The target was UPF0310 protein J7E83_11075, from Actinomycetes.

Target sequence: MNAWLGVVSAEHVRRGVSLGIAQIGHGKRAGLARMKAGDTLVYYSPVERLGDGTPLRRFTALGTIEDDEIWQADEGDFKPFRRRVRYEDATPVDVDSVKSLLRLTDSPNWGYQLRRGLIPLEEADVQILRSRMT

Starting minibinder sequence: QSEDEKEDEILEKVFLRLAEKYGEEFEDPSEVKEIWKEIKNAKSEDLTEMEELLREEYEEVKNQ

Co-folded model of the target and the binder:
């Protein structure tokens, strides 16, 4: 079992949680294909919404990839790829409240890694984040 | 002032704004410049959300 950190605005996270899906990279397939059924997905949201620029800097959701299917939804002019996720009931957690505990944030350039959008997350960090978020 | 020099000035300001606003940690400004080379002409659909934020900050600084 692997774990992943997805970097997604809180607005988009809430939509994904309400639908039980993961959709990343403007609906591209490639990121979703890296994950397997049973993998843990944790979201980090630097902002509430794109275009606003107001910092949030919270871990905002946690779930499990439900199966290996990747399907393409049809929203008219937009046909995003999606995966099914079973989300846990979670309370967002400020990154500063766990920053000293996580291996993710131990690196002096961890912010640079967030640009990748979907990065591996160590199991030790998952355990800390799950305990704080649930 | 060359276009490259003007771009570098903007990117230096962007580097500081990302650190202040989002708590983004970079080891030095050259990391932001390297990212910029990859994304400045990319389609929005090919960018991650953090890359979109960088490009938004660049345009905001440029238009000051």
């Amino acid at each position: 079992m692997n774990a992943w950190l997805g970097v997604v605005s809180a607005e988009h996270v809430r939509r994904g949680v309400s639908l039980g899906i993961a959709q990343i990279g403007h609906g591209k397939r490639a990121g979703l294909a890296r994950m397997k059924a049973g993998d843990t997905l944790v979201y980090y949201s630097p902002v509430e919404r794109l275009g606003d620029g107001t910092p949030l800097r919270r871990f905002t959701a946690l779930g499990t990839i439900e199966d290996d299917e990747i399907w393409q939804a049809d929203e008219g002019d937009f046909k995003p790829f999606r995966r099914r996720v079973r989300y846990e009931d979670a309370t967002p957690v400020d990154v500063d409240s766990v920053k000293s505990l996580l291996r993710l944030t131990d690196s002096p350039n961890w912010g640079y890694q967030l640009r990748r959008g979907l990065i591996p997350l160590e199991e030790a960090d998952v355990q800390i984040l799950r305990s704080r978020m649930t | 002032q060359s276009e490259d020099e003007k771009e570098d000035e903007i990117l230096e300001k962007v580097f500081l704004r990302l650190a202040e606003k989002y708590g983004e940690e970079f080891e030095d400004p050259s990391e932001v410049k390297e990212i910029w080379k990859e994304i400045k002409n990319a389609k929005s659909e090919d960018l991650t959300e953090m890359e979109e934020l960088l490009r938004e900050e660049y345009e905001e600084v440029k238009n000051q």

All structures and binding effects described here were computed, not measured, so experiments might tell a different story.

## Mutant 1: K21Q

K21Q, in the binder's first helix, gave a poorer predicted binder than the starting design, which remained the template, the best design so far and the basis for the next mutant. K21 had rested against target P55, whereas the glutamine mutant could not be placed reliably on the target. Lysine's longer run of methylene groups may have suited the proline ring better.

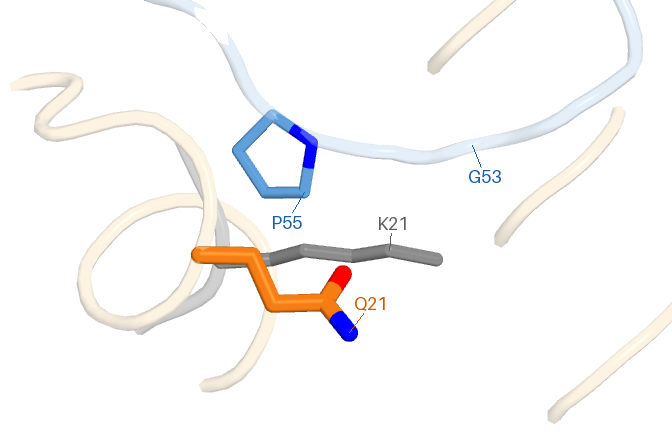
K21Q near target G53 and P55, with the old side chain in gray, the new one in orange and target residues in blue. In every panel, a dashed line is a polar contact in that particular model; the text counts only contacts that most of the models share.

## Mutant 2: E59L

E59L, in helix 3, left computed binding essentially unchanged. Neither side chain made a lasting contact with the target. A hydrogen bond appeared between binder E34 and target Y112 without evident benefit, and the substitution was not kept.

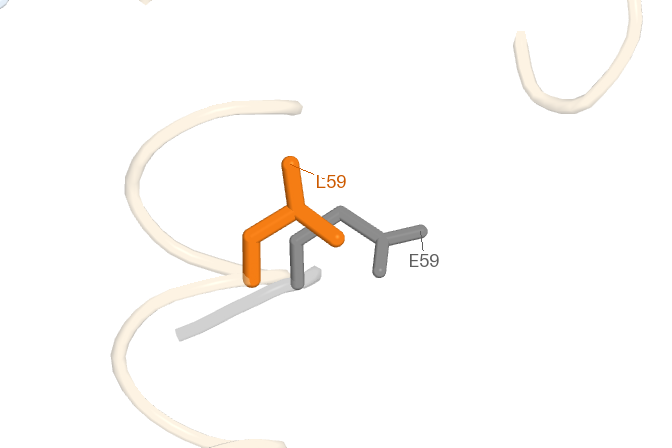
E59L, with no target residue near enough to be drawn.

## Mutant 3: G23D, E45T, M50V, L53V

Together, G23D, E45T, M50V and L53V were strongly disfavored by the calculation. In the template, loop residues G23 and E45 only grazed the target, but in helix 3, M50 lay against target P46, L114 and R115, and L53 against target P46 and V47. The mutant had no dependable binding mode. Short valines may have underfilled this largely nonpolar patch, although no substitution was tested separately.

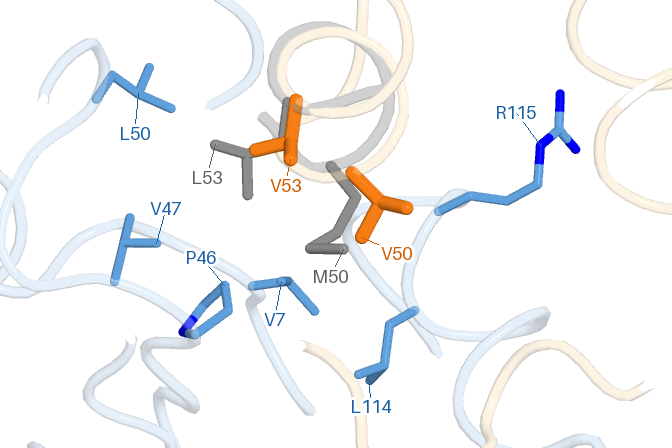
M50V and L53V laid onto the template's pose, with target V7, P46, V47, L50, L114 and R115.

## Mutant 4: L53W

L53W alone was predicted to diminish binding greatly. Leucine had fitted against target P46 and V47, but with tryptophan no convincing complex emerged. Both residues are hydrophobic, which suggested that the trouble lay in the size or shape of the rigid indole ring.

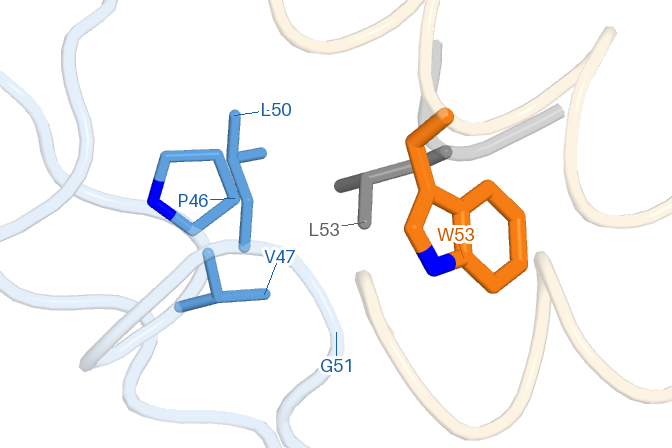
L53W beside target P46, V47, L50 and G51.

## Mutant 5: E52N

With E52N, in helix 3, computed binding went down steeply. The glutamate had formed a hydrogen bond to target H26, while the mutant's position on the target was uncertain. Asparagine is both shorter and uncharged, so this mutant could not distinguish lost reach from lost charge.

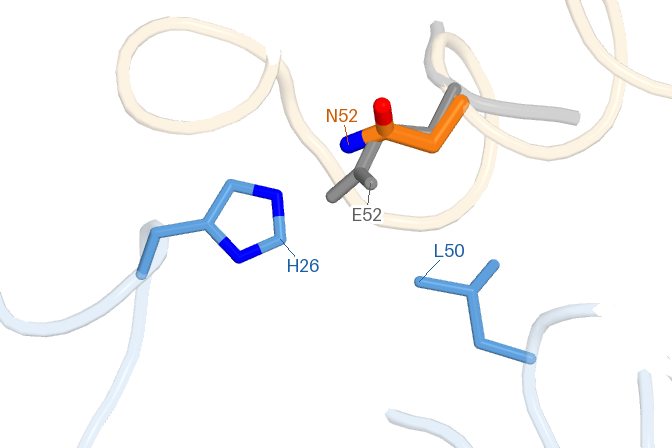
E52N near target H26 and L50.

## Mutant 6: E45Y

The loop substitution E45Y was about level with the template by the score. Where glutamate had only brushed target G25, H26 and K28, tyrosine leaned on H26 and K28 and made a backbone hydrogen bond to K28. Binder Y22 also gained contact with target P46. The added contacts did not translate into a predicted gain, and the template stayed.

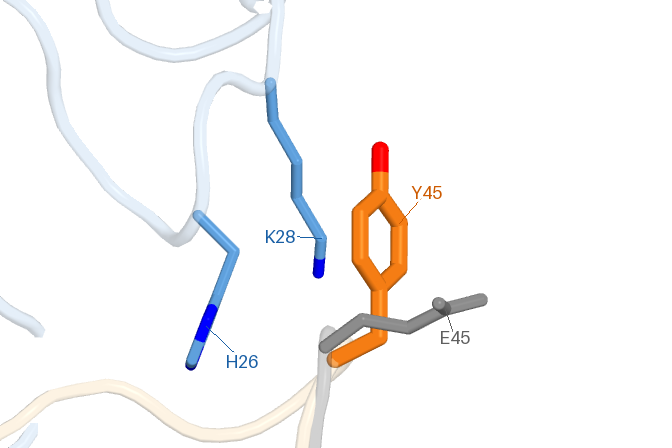
E45Y alongside target H26 and K28.

## Mutant 7: E52D

E52D produced a much poorer predicted binder. The template's hydrogen bond to target H26 again gave way to an ill-defined complex. Aspartate keeps the negative charge but is one methylene shorter, so, taken with E52N, this pointed to side-chain length as the likelier requirement.

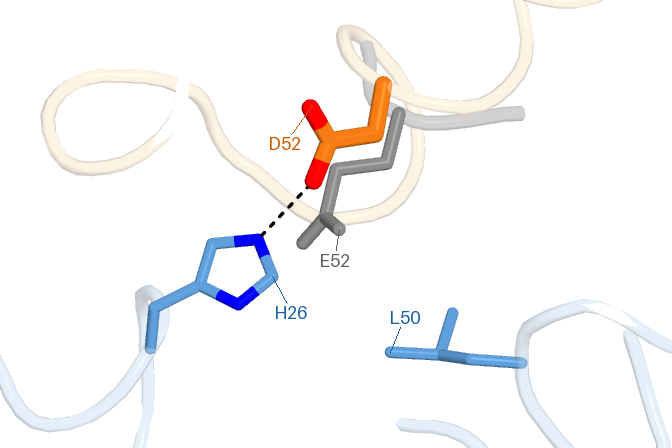
E52D near target H26 and L50.

## Mutant 8: I35E, E49Q, L53F, E56D

The combination of I35E, E49Q, L53F and E56D was far inferior by the score. Binder I35, in helix 2, had packed against target Y112 and R115. In helix 3, E49 had hydrogen-bonded to target S9 and H12, L53 had covered target P46 and V47, and E56 had scarcely reached target G51. No reliable arrangement was found for the mutant. A charge at nonpolar position 35 or another aromatic ring at 53 could have hurt, but the effects were inseparable.

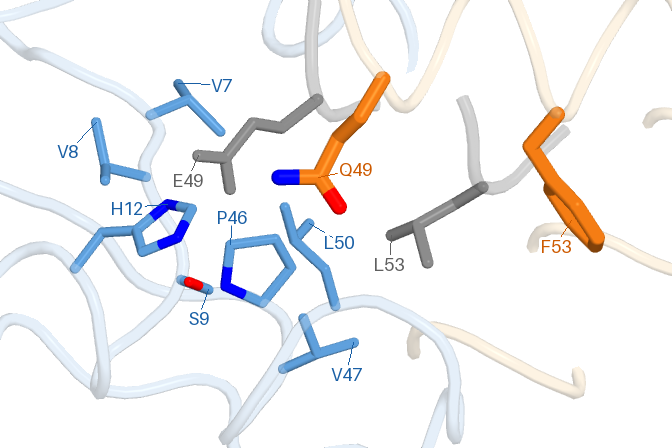
E49Q and L53F among target V7, V8, S9, H12, P46, V47 and L50.

## Mutant 9: E49D, M50W, E52M, L53I

E49D, M50W, E52M and L53I, all in helix 3, were predicted to boost binding greatly, and this mutant became the template. D49 kept most of glutamate's contacts, including hydrogen bonds to target H12 and the S9 backbone. W50 stayed on target L114 and R115 while exchanging P46 for V7. M52 gave up the bond to target H26 and settled on target L50, which I53 also reached while retaining P46 and V47.

Elsewhere, binder Y22, G23 and E24 gained contacts with target P46, K99 and L114, respectively, and binder T48 stopped packing against target R115. Fuller burial of nonpolar surface plausibly explained the gain, though the credit belonged to the set. The bond from position 52 to target H26 was evidently dispensable here, where methionine supplied length without charge.

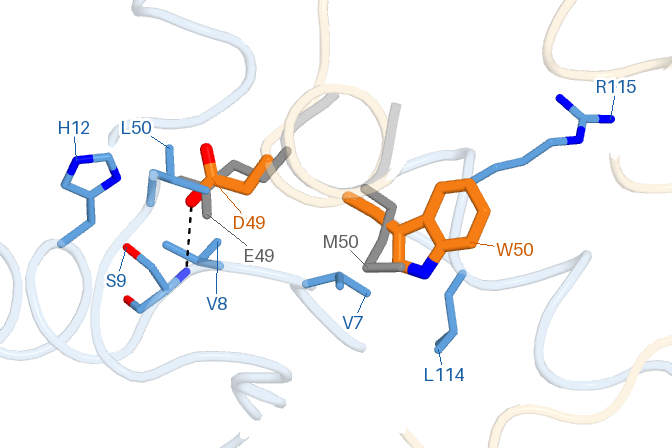
E49D and M50W with target V7, V8, S9, H12, L50, L114 and R115.

## Mutant 10: G23Y

On the new template, G23Y was disfavored by the calculation. This loop glycine had made a backbone hydrogen bond to target K99, whereas tyrosine merely skimmed target R57, K99 and W110. Binder Y22 also lost its backbone bond to R57. Glycine may have allowed a turn that is harder for other residues to adopt.

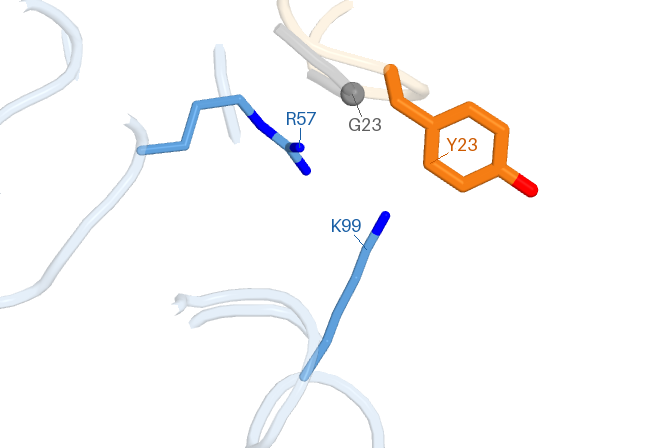
G23Y beside target R57 and K99.

## Mutant 11: G23E, E24D, D49P, I53V

Computed binding went down sharply with G23E, E24D, D49P and I53V. Binder E23 formed a salt bridge with target R57 but sat near the like charge of target D96, while binder D24 and V53 made only marginal contact. P49 touched target V7 but lost the hydrogen bonds to target S9 and H12. Binder E25 gained bonds to target Y44 and R57 and lost its backbone bond to W110. The weakened helix 3 contacts may have outweighed any gains.

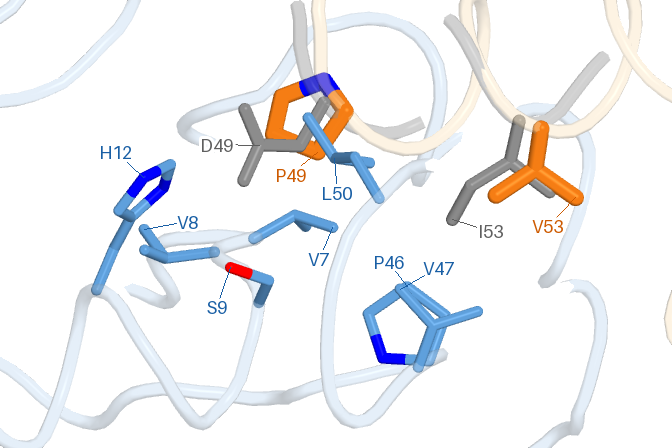
D49P and I53V facing target V7, V8, S9, H12, P46, V47 and L50.

## Mutant 12: K21L, E25A, E27R, E51L

K21L, E25A, E27R and E51L made a far poorer predicted binder. In the template, K21 had engaged target G53 and P55, and E25 had paired with target K99 and lain against W110, while E27 and E51 were peripheral. The mutant could not be positioned with confidence. Removing acidic groups near a target surface rich in lysine and arginine was one possible cause.

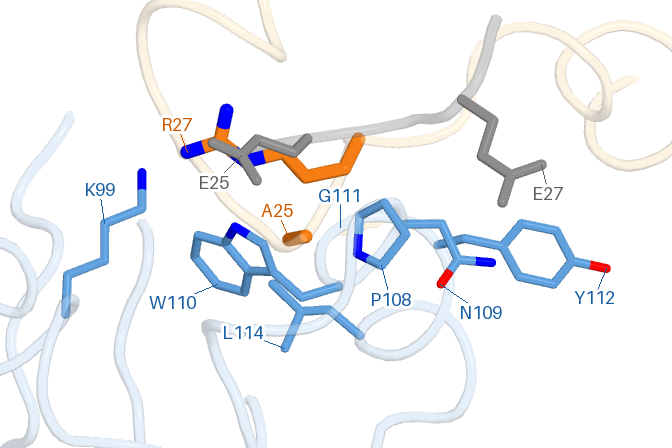
E25A and E27R laid onto the template's pose, near target K99, P108, N109, W110 and Y112.

## Mutant 13: E27P

E27P, in the loop before helix 2, was favored by the calculation and carried forward. Glutamate had hardly touched target P108 and N109, and proline hardly touched target Y112, so the effect was probably indirect. Binder E25 gained a hydrogen bond to target Y44 and packing against Y44 and R57, although binder Y22, G23 and E24 lost contacts. Proline restricts backbone rotation and may have steadied a loop shape that presented E25 well.

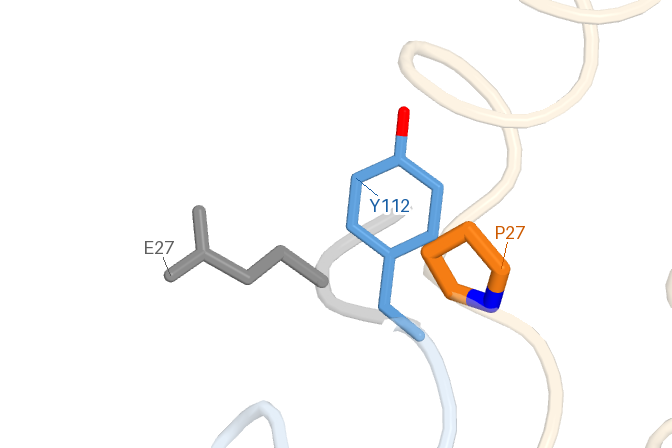
E27P near target Y112, with the previous binder laid onto the new pose.

## Mutant 14: E24D, P29L, S44D, D49L

The mutant carrying E24D, P29L, S44D and D49L was superior by the score and became the template. Unlike the loosely engaged E24, D24 formed a salt bridge with target K99 and both hydrogen-bonded to and packed against target W110. L49 traded a hydrogen bond to the target S9 backbone for wider packing across target V8, S9, P46, V47 and L50. Binder position 29 stayed off the interface, position 44 kept its backbone bond to target H26, and E45 gained one to target K28. The contacts suggested D24 and L49 as the main contributors, but neither was isolated.

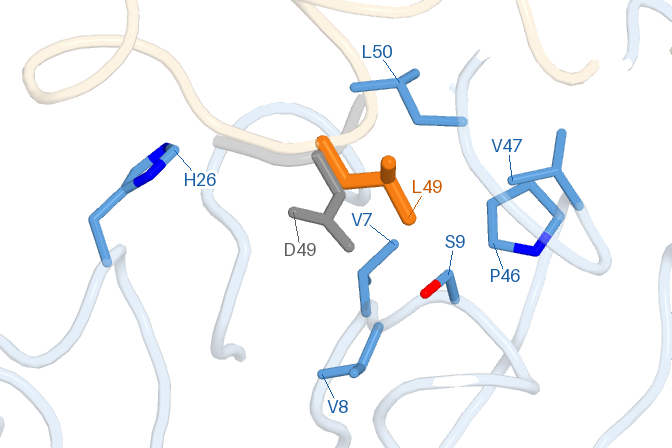
D49L among target V7, V8, S9, H26, P46, V47 and L50.

## Mutant 15: K21H, E25R, E38L, D44Q

K21H, E25R, E38L and D44Q were predicted to diminish binding severely. R25 met only target P108, abandoning glutamate's site among target Y44, R57, W110 and L114. L38, in helix 2, lost the salt bridge to target R115, and H21 lost the bond to target G53, while Q44 preserved its backbone bond. The binder shifted, and its Y22 left target V47, P55 and R57. Losing the acidic partners of both arginines likely contributed.

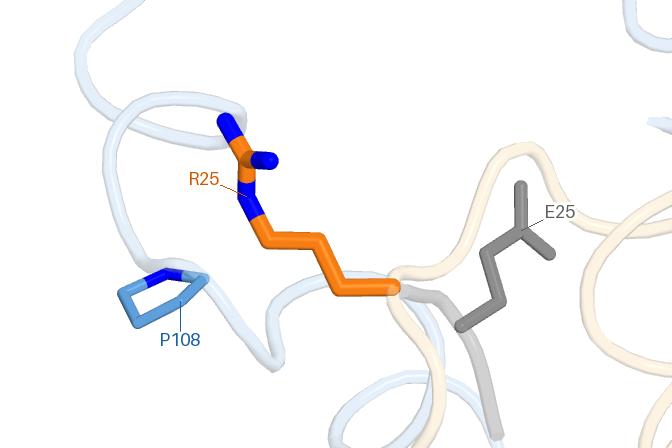
E25R near target P108, with the previous binder laid onto the new pose.

## Mutant 16: K21Q, Y22I, E31R, E51Q

The calculation heavily disfavored the set K21Q, Y22I, E31R and E51Q. Binder Y22 had nestled among target P46, V47, P55 and R57, K21 had held target G53 and P55, and E51 had paired with target R115. Binder E31 had no stable partner. No trustworthy complex was obtained. K21Q had already been unfavorable alone in the starting design, and losing the aromatic ring and the salt bridge may have compounded it.

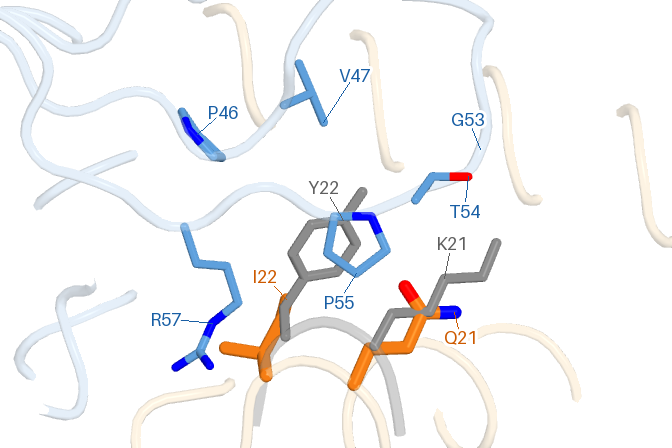
Y22I and K21Q laid onto the template's pose, with target P46, V47, G53, T54, P55 and R57.

## The final design

Mutant 14 was the best overall, a far better predicted binder than the start, with a confidently modelled interface. It carried E24D, E27P, P29L, S44D, E49L, M50W, E52M and L53I.

Final sequence: QSEDEKEDEILEKVFLRLAEKYGDEFPDLSEVKEIWKEIKNAKDEDLTLWEMILREEYEEVKNQ

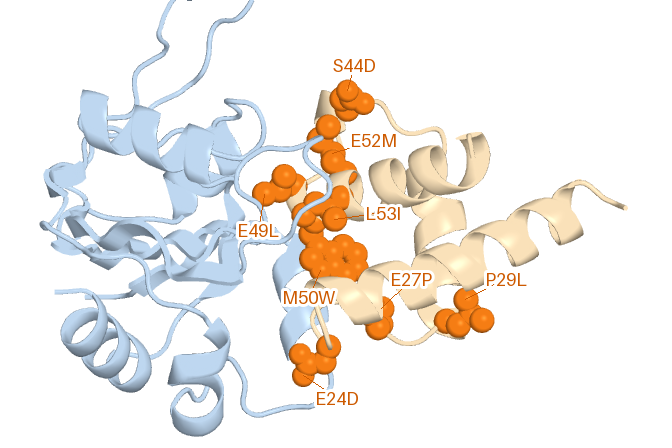
The final complex, with the target in pale blue, the binder in pale orange and side chains that differ from the start as orange spheres.

## What this target wants

The predictions favored a hydrophobic face on binder helix 3: L49 and I53 over target P46 and V47, a long M52 on target L50, and a bulky W50 against target Y112, L114 and R115. Binder K21, aromatic Y22 and aliphatic I35 extended the packing. Around it, they favored acidic binder residues opposite basic target ones: D24 with K99, E25 with R57, D46 with K28, and E38 and E51 with R115. In the binder's loops, glycine at 23 and proline at 27 were preferred, while positions 44, 45 and 47 held target H26 and K28 through the backbone.

By the same predictions, the clearest things to avoid in the binder were short polar residues at 52, tryptophan at 53, tyrosine at 23 and glutamine at 21. Combined substitutions also warned, less certainly, against valine or phenylalanine at 53, proline at 49, losing the ring at 22, and removing the acids that faced target R57 and R115.